Q: The target is a DUF3634 family protein, with this sequence: MSARLSIWARLAGVRGRIRFRDGSISEARGQLSPGFLAACRDIARLHRVSVGRVDVMGQGRRQHLRFSRDLPAGARQAISNVWTPPPSGGGGGMRAAG

The starting antibody Fv, with its heavy chain (HC) and light chain (LC) each numbered sequentially, is: VH: QVQLVQSGAEVRKPGASTKVSCKASGYPFTVGFMHWVRQAPGQGLEWMGIINLNTGLLTYAQKLQGRVTMTRDTSTSTVYMELSSLRSEDTAVYYCARVLGRDYDSLTHALYWGQGTLVTVSS VL: QSVLTQPSSVSGTPGQRVTISCSGSSSNIGDYGVNWYQQLPGTAPKLLIYGNDERPSGVPDRFSGSKSGTSASLAISGLQSEDEADYYCAAPDDSLNEYVFGGGTKLTVL

The predicted pose of the binder on its target:
Amino acid sequence: MSARLSIWARLAGVRGRIRFRDGSISEARGQLSPGFLAACRDIARLHRVSVGRVDVMGQGRRQHLRFSRDLPAGARQAISNVWTPPPSGGGGGMRAAG
Amino acid sequence: QVQLVQSGAEVRKPGASTKVSCKASGYPFTVGFMHWVRQAPGQGLEWMGIINLNTGLLTYAQKLQGRVTMTRDTSTSTVYMELSSLRSEDTAVYYCARVLGRDYDSLTHALYWGQGTLVTVSS
Amino acid sequence: QSVLTQPSSVSGTPGQRVTISCSGSSSNIGDYGVNWYQQLPGTAPKLLIYGNDERPSGVPDRFSGSKSGTSASLAISGLQSEDEADYYCAAPDDSLNEYVFGGGTKLTVL
């Protein structure tokens, strides 16, 4: 069962959200591909990400990432390197929220 | 300076509709959010809903779902709130309230308020 | 019944410090910043405090806010006669998917 974004996140244009806590993912909500989520989990462990958030913004191929200020720069770069907007059409992935 | 100017007081009969306008100026219209809040005579504030001025995404208070419609017109920098099937308990002052922030953490920082619009529902 | 609970009234004398409480739950105050609004008689509400403890420009520093757990408090030091107003706390609520106001507190300056 996929977790849904709050209405407030959706109103602000958030499509997917990952929170980090103490080297792991503490929250994953909304539209997130399994591959991206798995990569973020590995990055959290390898970079020892104690705190921070990644938001997936926008639609289609214009989707982009937004990072919380407290997410370390090394983690931001690593997450950016694994980011690919989801292709249109079917395929394995988390269902879009809302 | 940021301003919100609302349409004038209205008297309506039960079962009718009312449409209150809120014209914004002094800041780019498509930035931030607009809330609508009402206050019945002698009572507290009741939240009605919020619209994202950039995207048009919105949500309404559950109690009003099905009777309230919020829209925006970017060409005139105006937000509208329409309430249908009016009842005497809908008598209230209706306020628009503006948030200038664009992000999740600021959605509710309603820094600017319209002057209020009294809508009276009586037979 | 308000989701956020405030006392219906508080009073104080000029120069005193008063506090107004706001009690909520994990679905609102526990997860979100609390805003406070002041409403002077016959006027629109005014944002007094946002994000638990931040003051907008033009709000005197004798107004302050705090949050602990699922409760919030507005403090007014150096109480003045013009502080006589209604005060509302407010926060988003994830259980209701609504922005919620407290029932309001009438402050009387004696």

A: All structures and effects on binding described here are computed with a model rather than measured.

Q: The first step puts threonine in place of HC Leu58, a CDR-H2 residue that only grazes target Leu11. What happens?

A: The mutation is predicted to impair binding, so the starting design remains the parent sequence. The variant cannot be placed reliably on the target, which leaves no contacts to explain the loss.

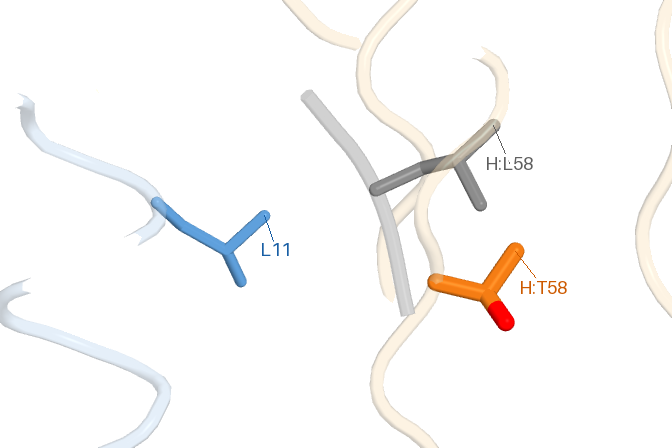
Threonine (orange) in place of HC Leu58 (gray), with target Leu11 in blue. Each close-up shows one of several predicted models, with close polar atoms joined by dashes; the text counts only contacts that most of the models share.

Q: Next come two mutations together: tryptophan in place of HC Thr59, which rests against target Ile7, and tryptophan in place of HC Tyr104, which lies against target Trp8, Ala9 and Ala12. How do they fare?

A: Predicted binding is about the same, and neither is kept. HC Trp59 contacts target Ile7 and Leu11, HC Trp104 lies against target Arg17 and Arg53 instead of the helix, and HC Phe33 picks up target Ala12. Gains and losses may cancel, though the two effects cannot be separated here.

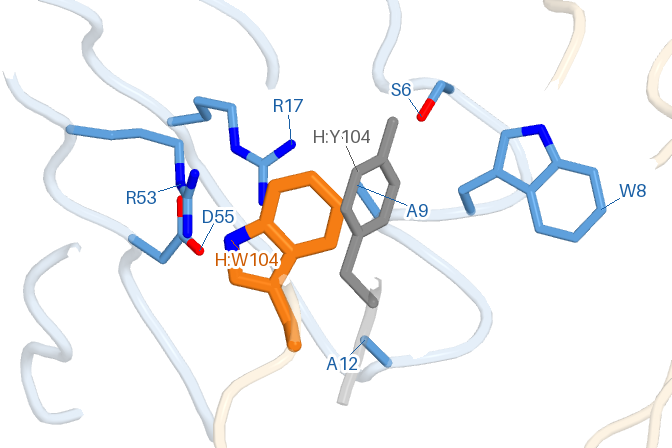
Tryptophan in place of HC Tyr104, with target residues including Trp8, Ala9, Ala12, Arg17 and Arg53.

Q: HC Phe33, in CDR-H1, lightly brushes target Leu11 and Ala12. What about glycine in its place?

A: The modelled interaction hardly changes in strength, so the parent sequence stays. Glycine makes no lasting contact. HC His35 meets target Trp8 and HC Leu57 meets target Arg10 and Leu11, while HC Tyr104 leaves target Trp8 and Ala9 and HC Leu107 also leaves Trp8. The phenyl ring seems dispensable, perhaps because its neighbours compensate.

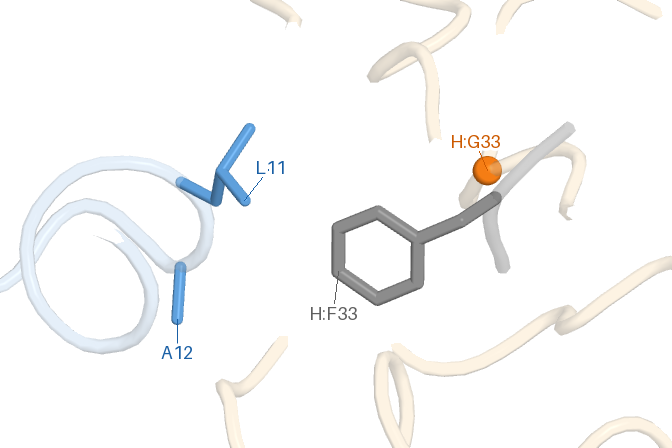
Glycine in place of HC Phe33, with target Leu11 and Ala12.

Q: And isoleucine in place of HC Leu57, a CDR-H2 residue in marginal contact with target Arg10 and Leu11?

A: There is no clear predicted gain or loss, and the mutation is dropped. The isoleucine settles against target Leu11 and HC Leu107 reaches target Ala12, but HC Tyr104 loses target Trp8. These similar hydrophobic side chains probably serve equally well.

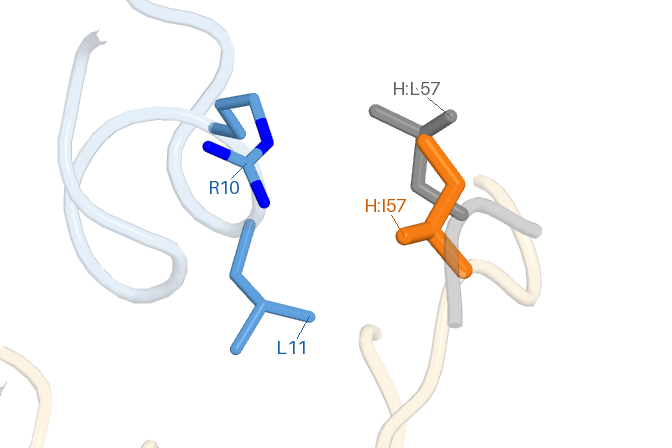
Isoleucine in place of HC Leu57, with target Arg10 and Leu11.

Q: The next step pairs isoleucine in place of HC Asn52, which hydrogen-bonds to the backbone of target Leu11, with arginine in place of LC Asn97, which touches target Ile7. What is the result?

A: The modelled interaction gets weaker, and the pair is discarded. No dependable bound structure emerges. Isoleucine's side chain cannot make that hydrogen bond, and arginine brings positive charge toward an arginine-rich target, so either could be responsible.

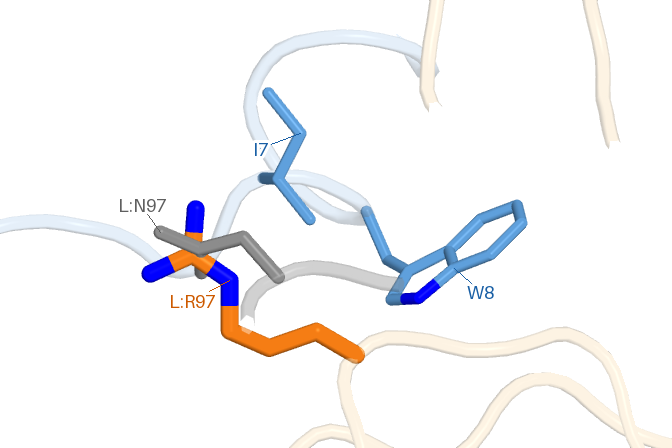
Arginine in place of LC Asn97, with target Ile7 and Trp8.

Q: What does tyrosine in place of HC Phe33 do, given that ring's faint contact with target Leu11 and Ala12?

A: It leaves predicted binding level and is not adopted. Tyrosine skims the same two residues, while HC Tyr104 loses contact with target Trp8 and Ala9. The added hydroxyl apparently finds no useful partner.

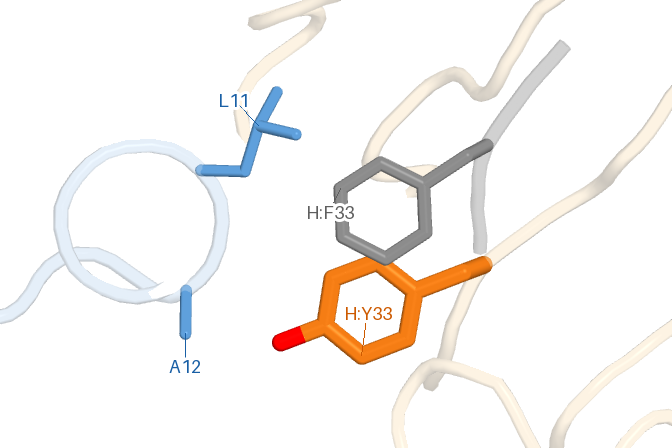
Tyrosine in place of HC Phe33, with target Leu11 and Ala12.

Q: LC Asn97, in CDR-L3, sits against target Ile7. How does aspartate do in its place?

A: It is roughly neutral in the predictions, so the asparagine stays. Aspartate keeps the Ile7 contact, plausibly because it has nearly the same shape. Elsewhere, LC Tyr32 gains a hydrogen bond to target Ser6, and HC Tyr104 comes away from target Trp8 and Ala9.

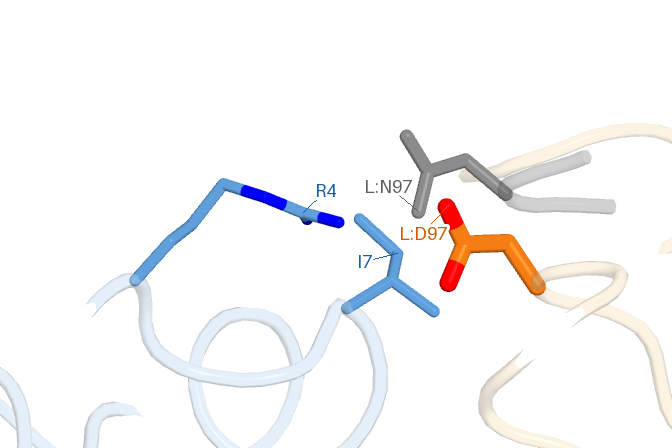
Aspartate in place of LC Asn97, with target Arg4 and Ile7.

Q: In the same loop, LC Asp94 just reaches target Ser6 and Trp8, and LC Glu98 just reaches Trp8. What comes of leucine in place of Asp94 with aspartate in place of Glu98?

A: Together they are predicted to improve binding, and both enter the parent sequence. Their own contacts remain slight, LC Leu94 with target Ser6 and LC Asp98 with target Trp8, but HC Leu57 now rests against target Arg10 and Leu11. The benefit may be indirect, through how the helix is seated, and neither mutation can be credited alone.

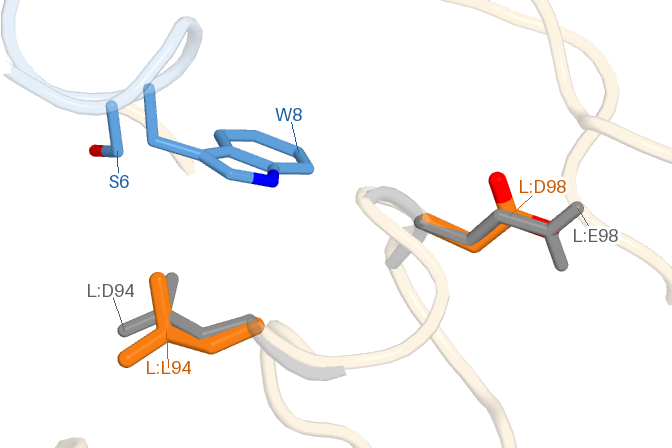
Leucine in place of LC Asp94 and aspartate in place of LC Glu98, with target Ser6 and Trp8 and the old binder overlaid on the new pose.

Q: Now isoleucine goes in place of HC Leu58, which grazes target Ile7 and Leu11, and leucine in place of LC Asp98, which grazes target Trp8. What follows?

A: A large predicted loss, so neither is carried forward. The bound arrangement is too uncertain to read. Removing the LC negative charge or branching the HC side chain closer to its backbone could each contribute.

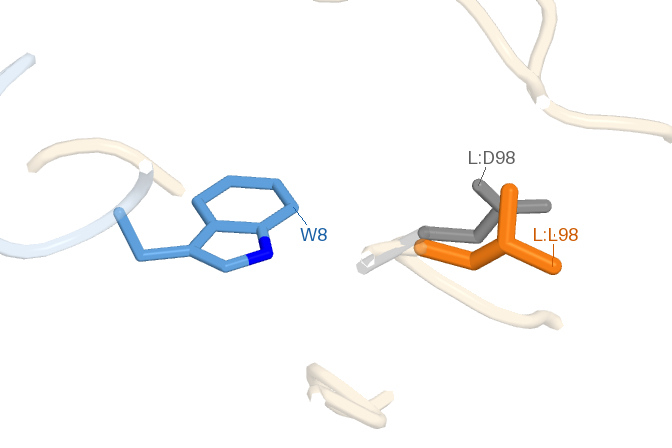
Leucine in place of LC Asp98, with target Trp8 and the variant overlaid on the earlier design's pose.

Q: HC Leu107, in CDR-H3, contacts target Trp8 and Ala12. What about methionine in its place?

A: The modelled interaction gets stronger, and HC Met107 joins the parent sequence. It keeps both contacts and adds target Leu11. HC Thr59 also reaches Leu11, while HC Leu57 lets go of target Arg10 and Leu11. Methionine's longer, flexible side chain probably follows the hydrophobic face of the helix more closely.

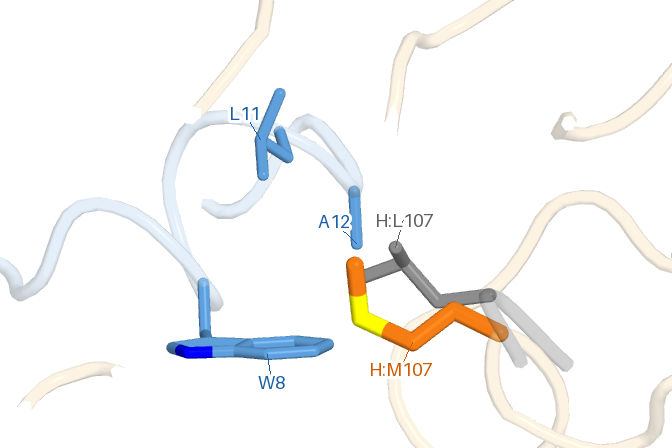
Methionine in place of HC Leu107, with target Trp8, Leu11 and Ala12.

Q: How does threonine fare in place of HC Ile50, a CDR-H2 residue lying against target Trp8?

A: Computed binding holds steady, and the isoleucine is retained. Threonine contacts target Leu11 instead of Trp8, HC Thr59 loses Leu11, and HC Phe33 gains target Ala12. This looks like an even exchange of contacts.

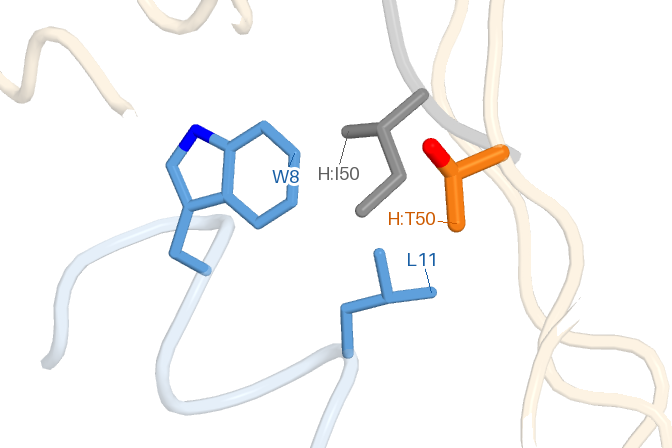
Threonine in place of HC Ile50, with target Trp8 and Leu11.

Q: HC Phe33 still only brushes target Leu11 and Ala12. What happens with arginine in its place?

A: This is predicted to impair binding and is set aside. Arginine makes fuller contact with both residues, HC Ile50 gains target Leu11, and HC Leu57 gains target Ile7 and Arg10. However, HC Thr59 loses target Leu11, and HC Tyr104 loses target Trp8 and Ala9. Glycine and tyrosine cost those same Tyr104 contacts without a penalty, so positive charge facing a basic target is a likelier cause.

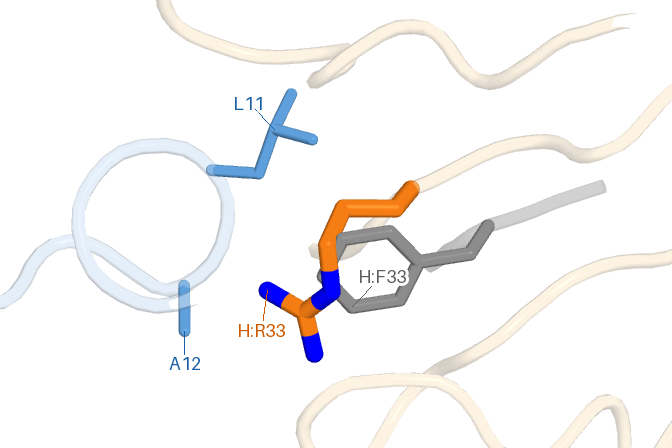
Arginine in place of HC Phe33, with target Leu11 and Ala12.

Q: HC Tyr104 now touches target Trp8, Ala9, Ala12, Arg17 and Arg53, and hydrogen-bonds to Arg17. What does tryptophan in its place do alone?

A: The modelled interaction gets much weaker, so tyrosine stays. No trustworthy pose is found. The bulkier ring, lacking the hydroxyl, may fit poorly between the helix and the arginines. It was tolerated alongside HC Trp59 in the starting design, so its cost seems to depend on the surrounding sequence.

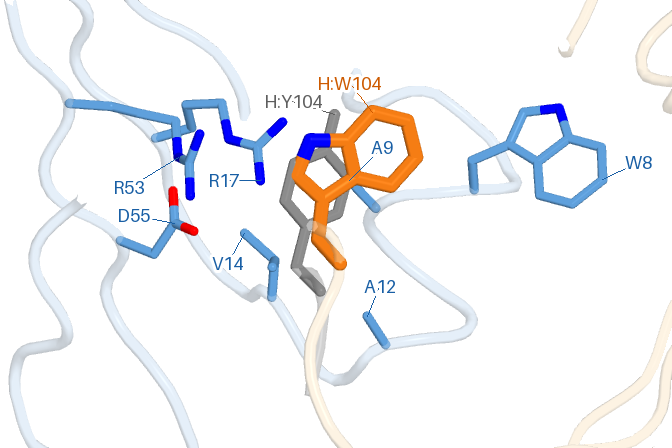
Tryptophan in place of HC Tyr104, with target residues including Trp8, Ala9, Ala12, Val14, Arg17 and Arg53.

Q: And threonine in place of LC Asp98, with its slight contact to target Trp8?

A: The predicted loss is large, and aspartate is retained. Threonine has no persistent contact with the target, and HC Phe33 gains target Ala12, which hardly explains so large a change. Aspartate may support the shape of CDR-L3 or supply favorable charge.

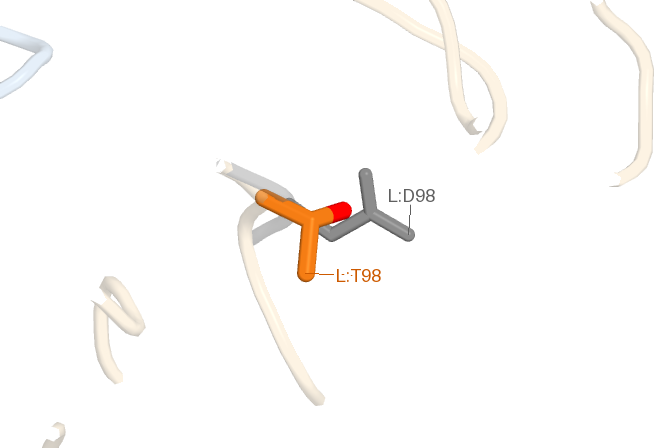
Threonine in place of LC Asp98, with the old binder overlaid on the new pose and no target residue near enough to draw.

Q: LC Pro92, also in CDR-L3, rests against target Trp8. What is the effect of isoleucine in its place?

A: It brings a predicted gain and becomes part of the parent sequence. Isoleucine contacts the same Trp8, with no new partners. The larger hydrophobic side chain may fit the indole ring more snugly, or removing proline may let the loop relax.

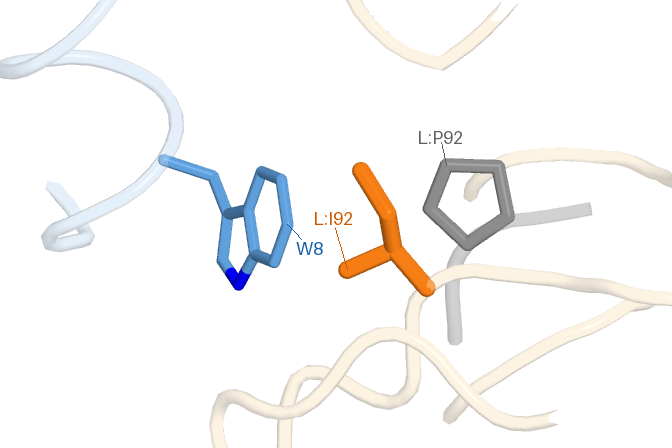
Isoleucine in place of LC Pro92, with target Trp8.

Q: HC Leu100, in CDR-H3, has no consistent contact with the target. What about proline in its place?

A: Proline is predicted to impair binding severely and is not kept. It makes no steady contact either, yet the interface shifts. HC Tyr104 loses target Trp8 and Ala9, HC Phe33 takes over target Leu11 from HC Thr59, and HC Leu57 gains target Ile7 and Arg10. Proline's constrained backbone probably distorts the loop that carries HC Tyr104 and Met107.

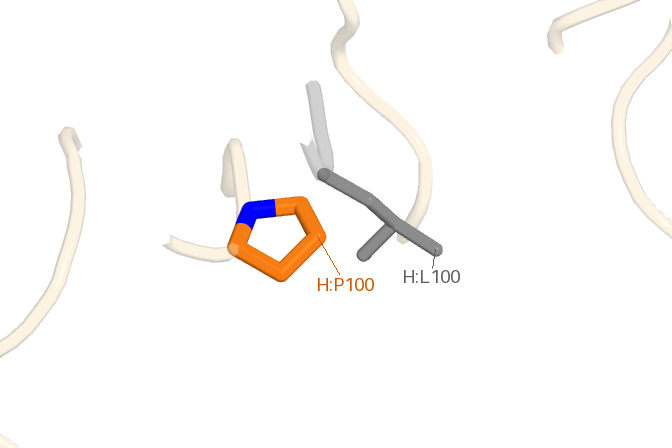
Proline in place of HC Leu100, with no target residue near enough to draw.

Q: What about threonine in place of HC Leu58, which skims target Leu11, together with leucine in place of HC Ala110, a CDR-H3 residue without stable target contact?

A: Predicted binding is essentially unchanged, and the parent sequence stands. HC Thr58 still skims Leu11, HC Leu110 finds no steady partner, and HC Thr108 gains target Trp8. Threonine alone gave a predicted loss earlier, so either Leu110 or the mutations adopted since may offset it.

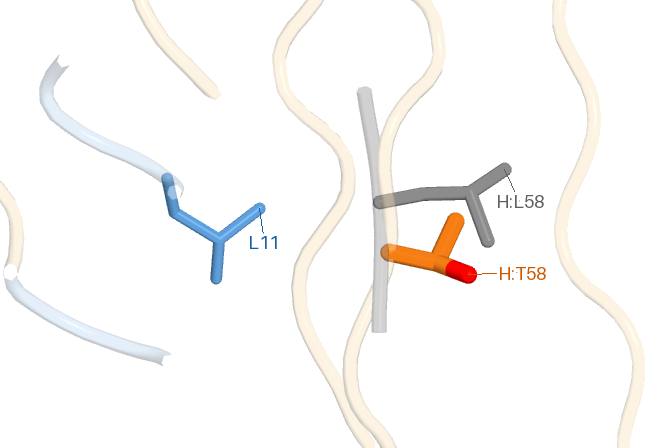
Threonine in place of HC Leu58, with target Leu11.

Q: Which design comes out best overall?

A: It has leucine in place of LC Asp94, aspartate in place of LC Glu98, methionine in place of HC Leu107 and isoleucine in place of LC Pro92. Its predicted binding is far better than the starting design's, with moderate confidence in the modelled interface. Its sequence is: VH: QVQLVQSGAEVRKPGASTKVSCKASGYPFTVGFMHWVRQAPGQGLEWMGIINLNTGLLTYAQKLQGRVTMTRDTSTSTVYMELSSLRSEDTAVYYCARVLGRDYDSMTHALYWGQGTLVTVSS VL: QSVLTQPSSVSGTPGQRVTISCSGSSSNIGDYGVNWYQQLPGTAPKLLIYGNDERPSGVPDRFSGSKSGTSASLAISGLQSEDEADYYCAAIDLSLNDYVFGGGTKLTVL

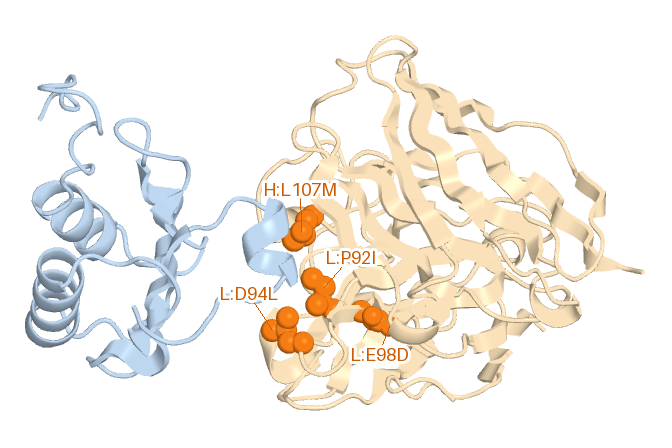
The whole final complex, with the target pale blue, the binder pale orange and side chains that differ from the start as orange spheres.

Q: What does this target want from a binder?

A: The predictions favor a largely hydrophobic and aromatic pocket around target Trp8, formed by HC His35, Trp47, Ile50, Tyr104 and Met107 with LC Ile92 and Tyr99. Both single mutations with predicted gains line this pocket: flexible methionine at HC 107 and branched isoleucine at LC 92. Along the same helix, HC Thr59 covers target Ile7 and Leu11, HC Asn52 hydrogen-bonds to the Leu11 backbone, and LC Asn97 touches Ile7 and makes a backbone hydrogen bond with Trp8.

Beyond the helix, acidic side chains meet the target's arginines. Modelled salt bridges join HC Asp103 to target Arg66, HC Asp105 to target Arg53 and LC Glu54 to target Arg69, although no step tests them.

The predictions also favor keeping tyrosine at HC 104 and aspartate at LC 98, and avoiding arginine at HC 33, proline at HC 100, and the pairing of isoleucine at HC 52 with arginine at LC 97. Extra contacts alone do not ensure a predicted gain, and loop residues that scarcely meet the target can still be costly to change.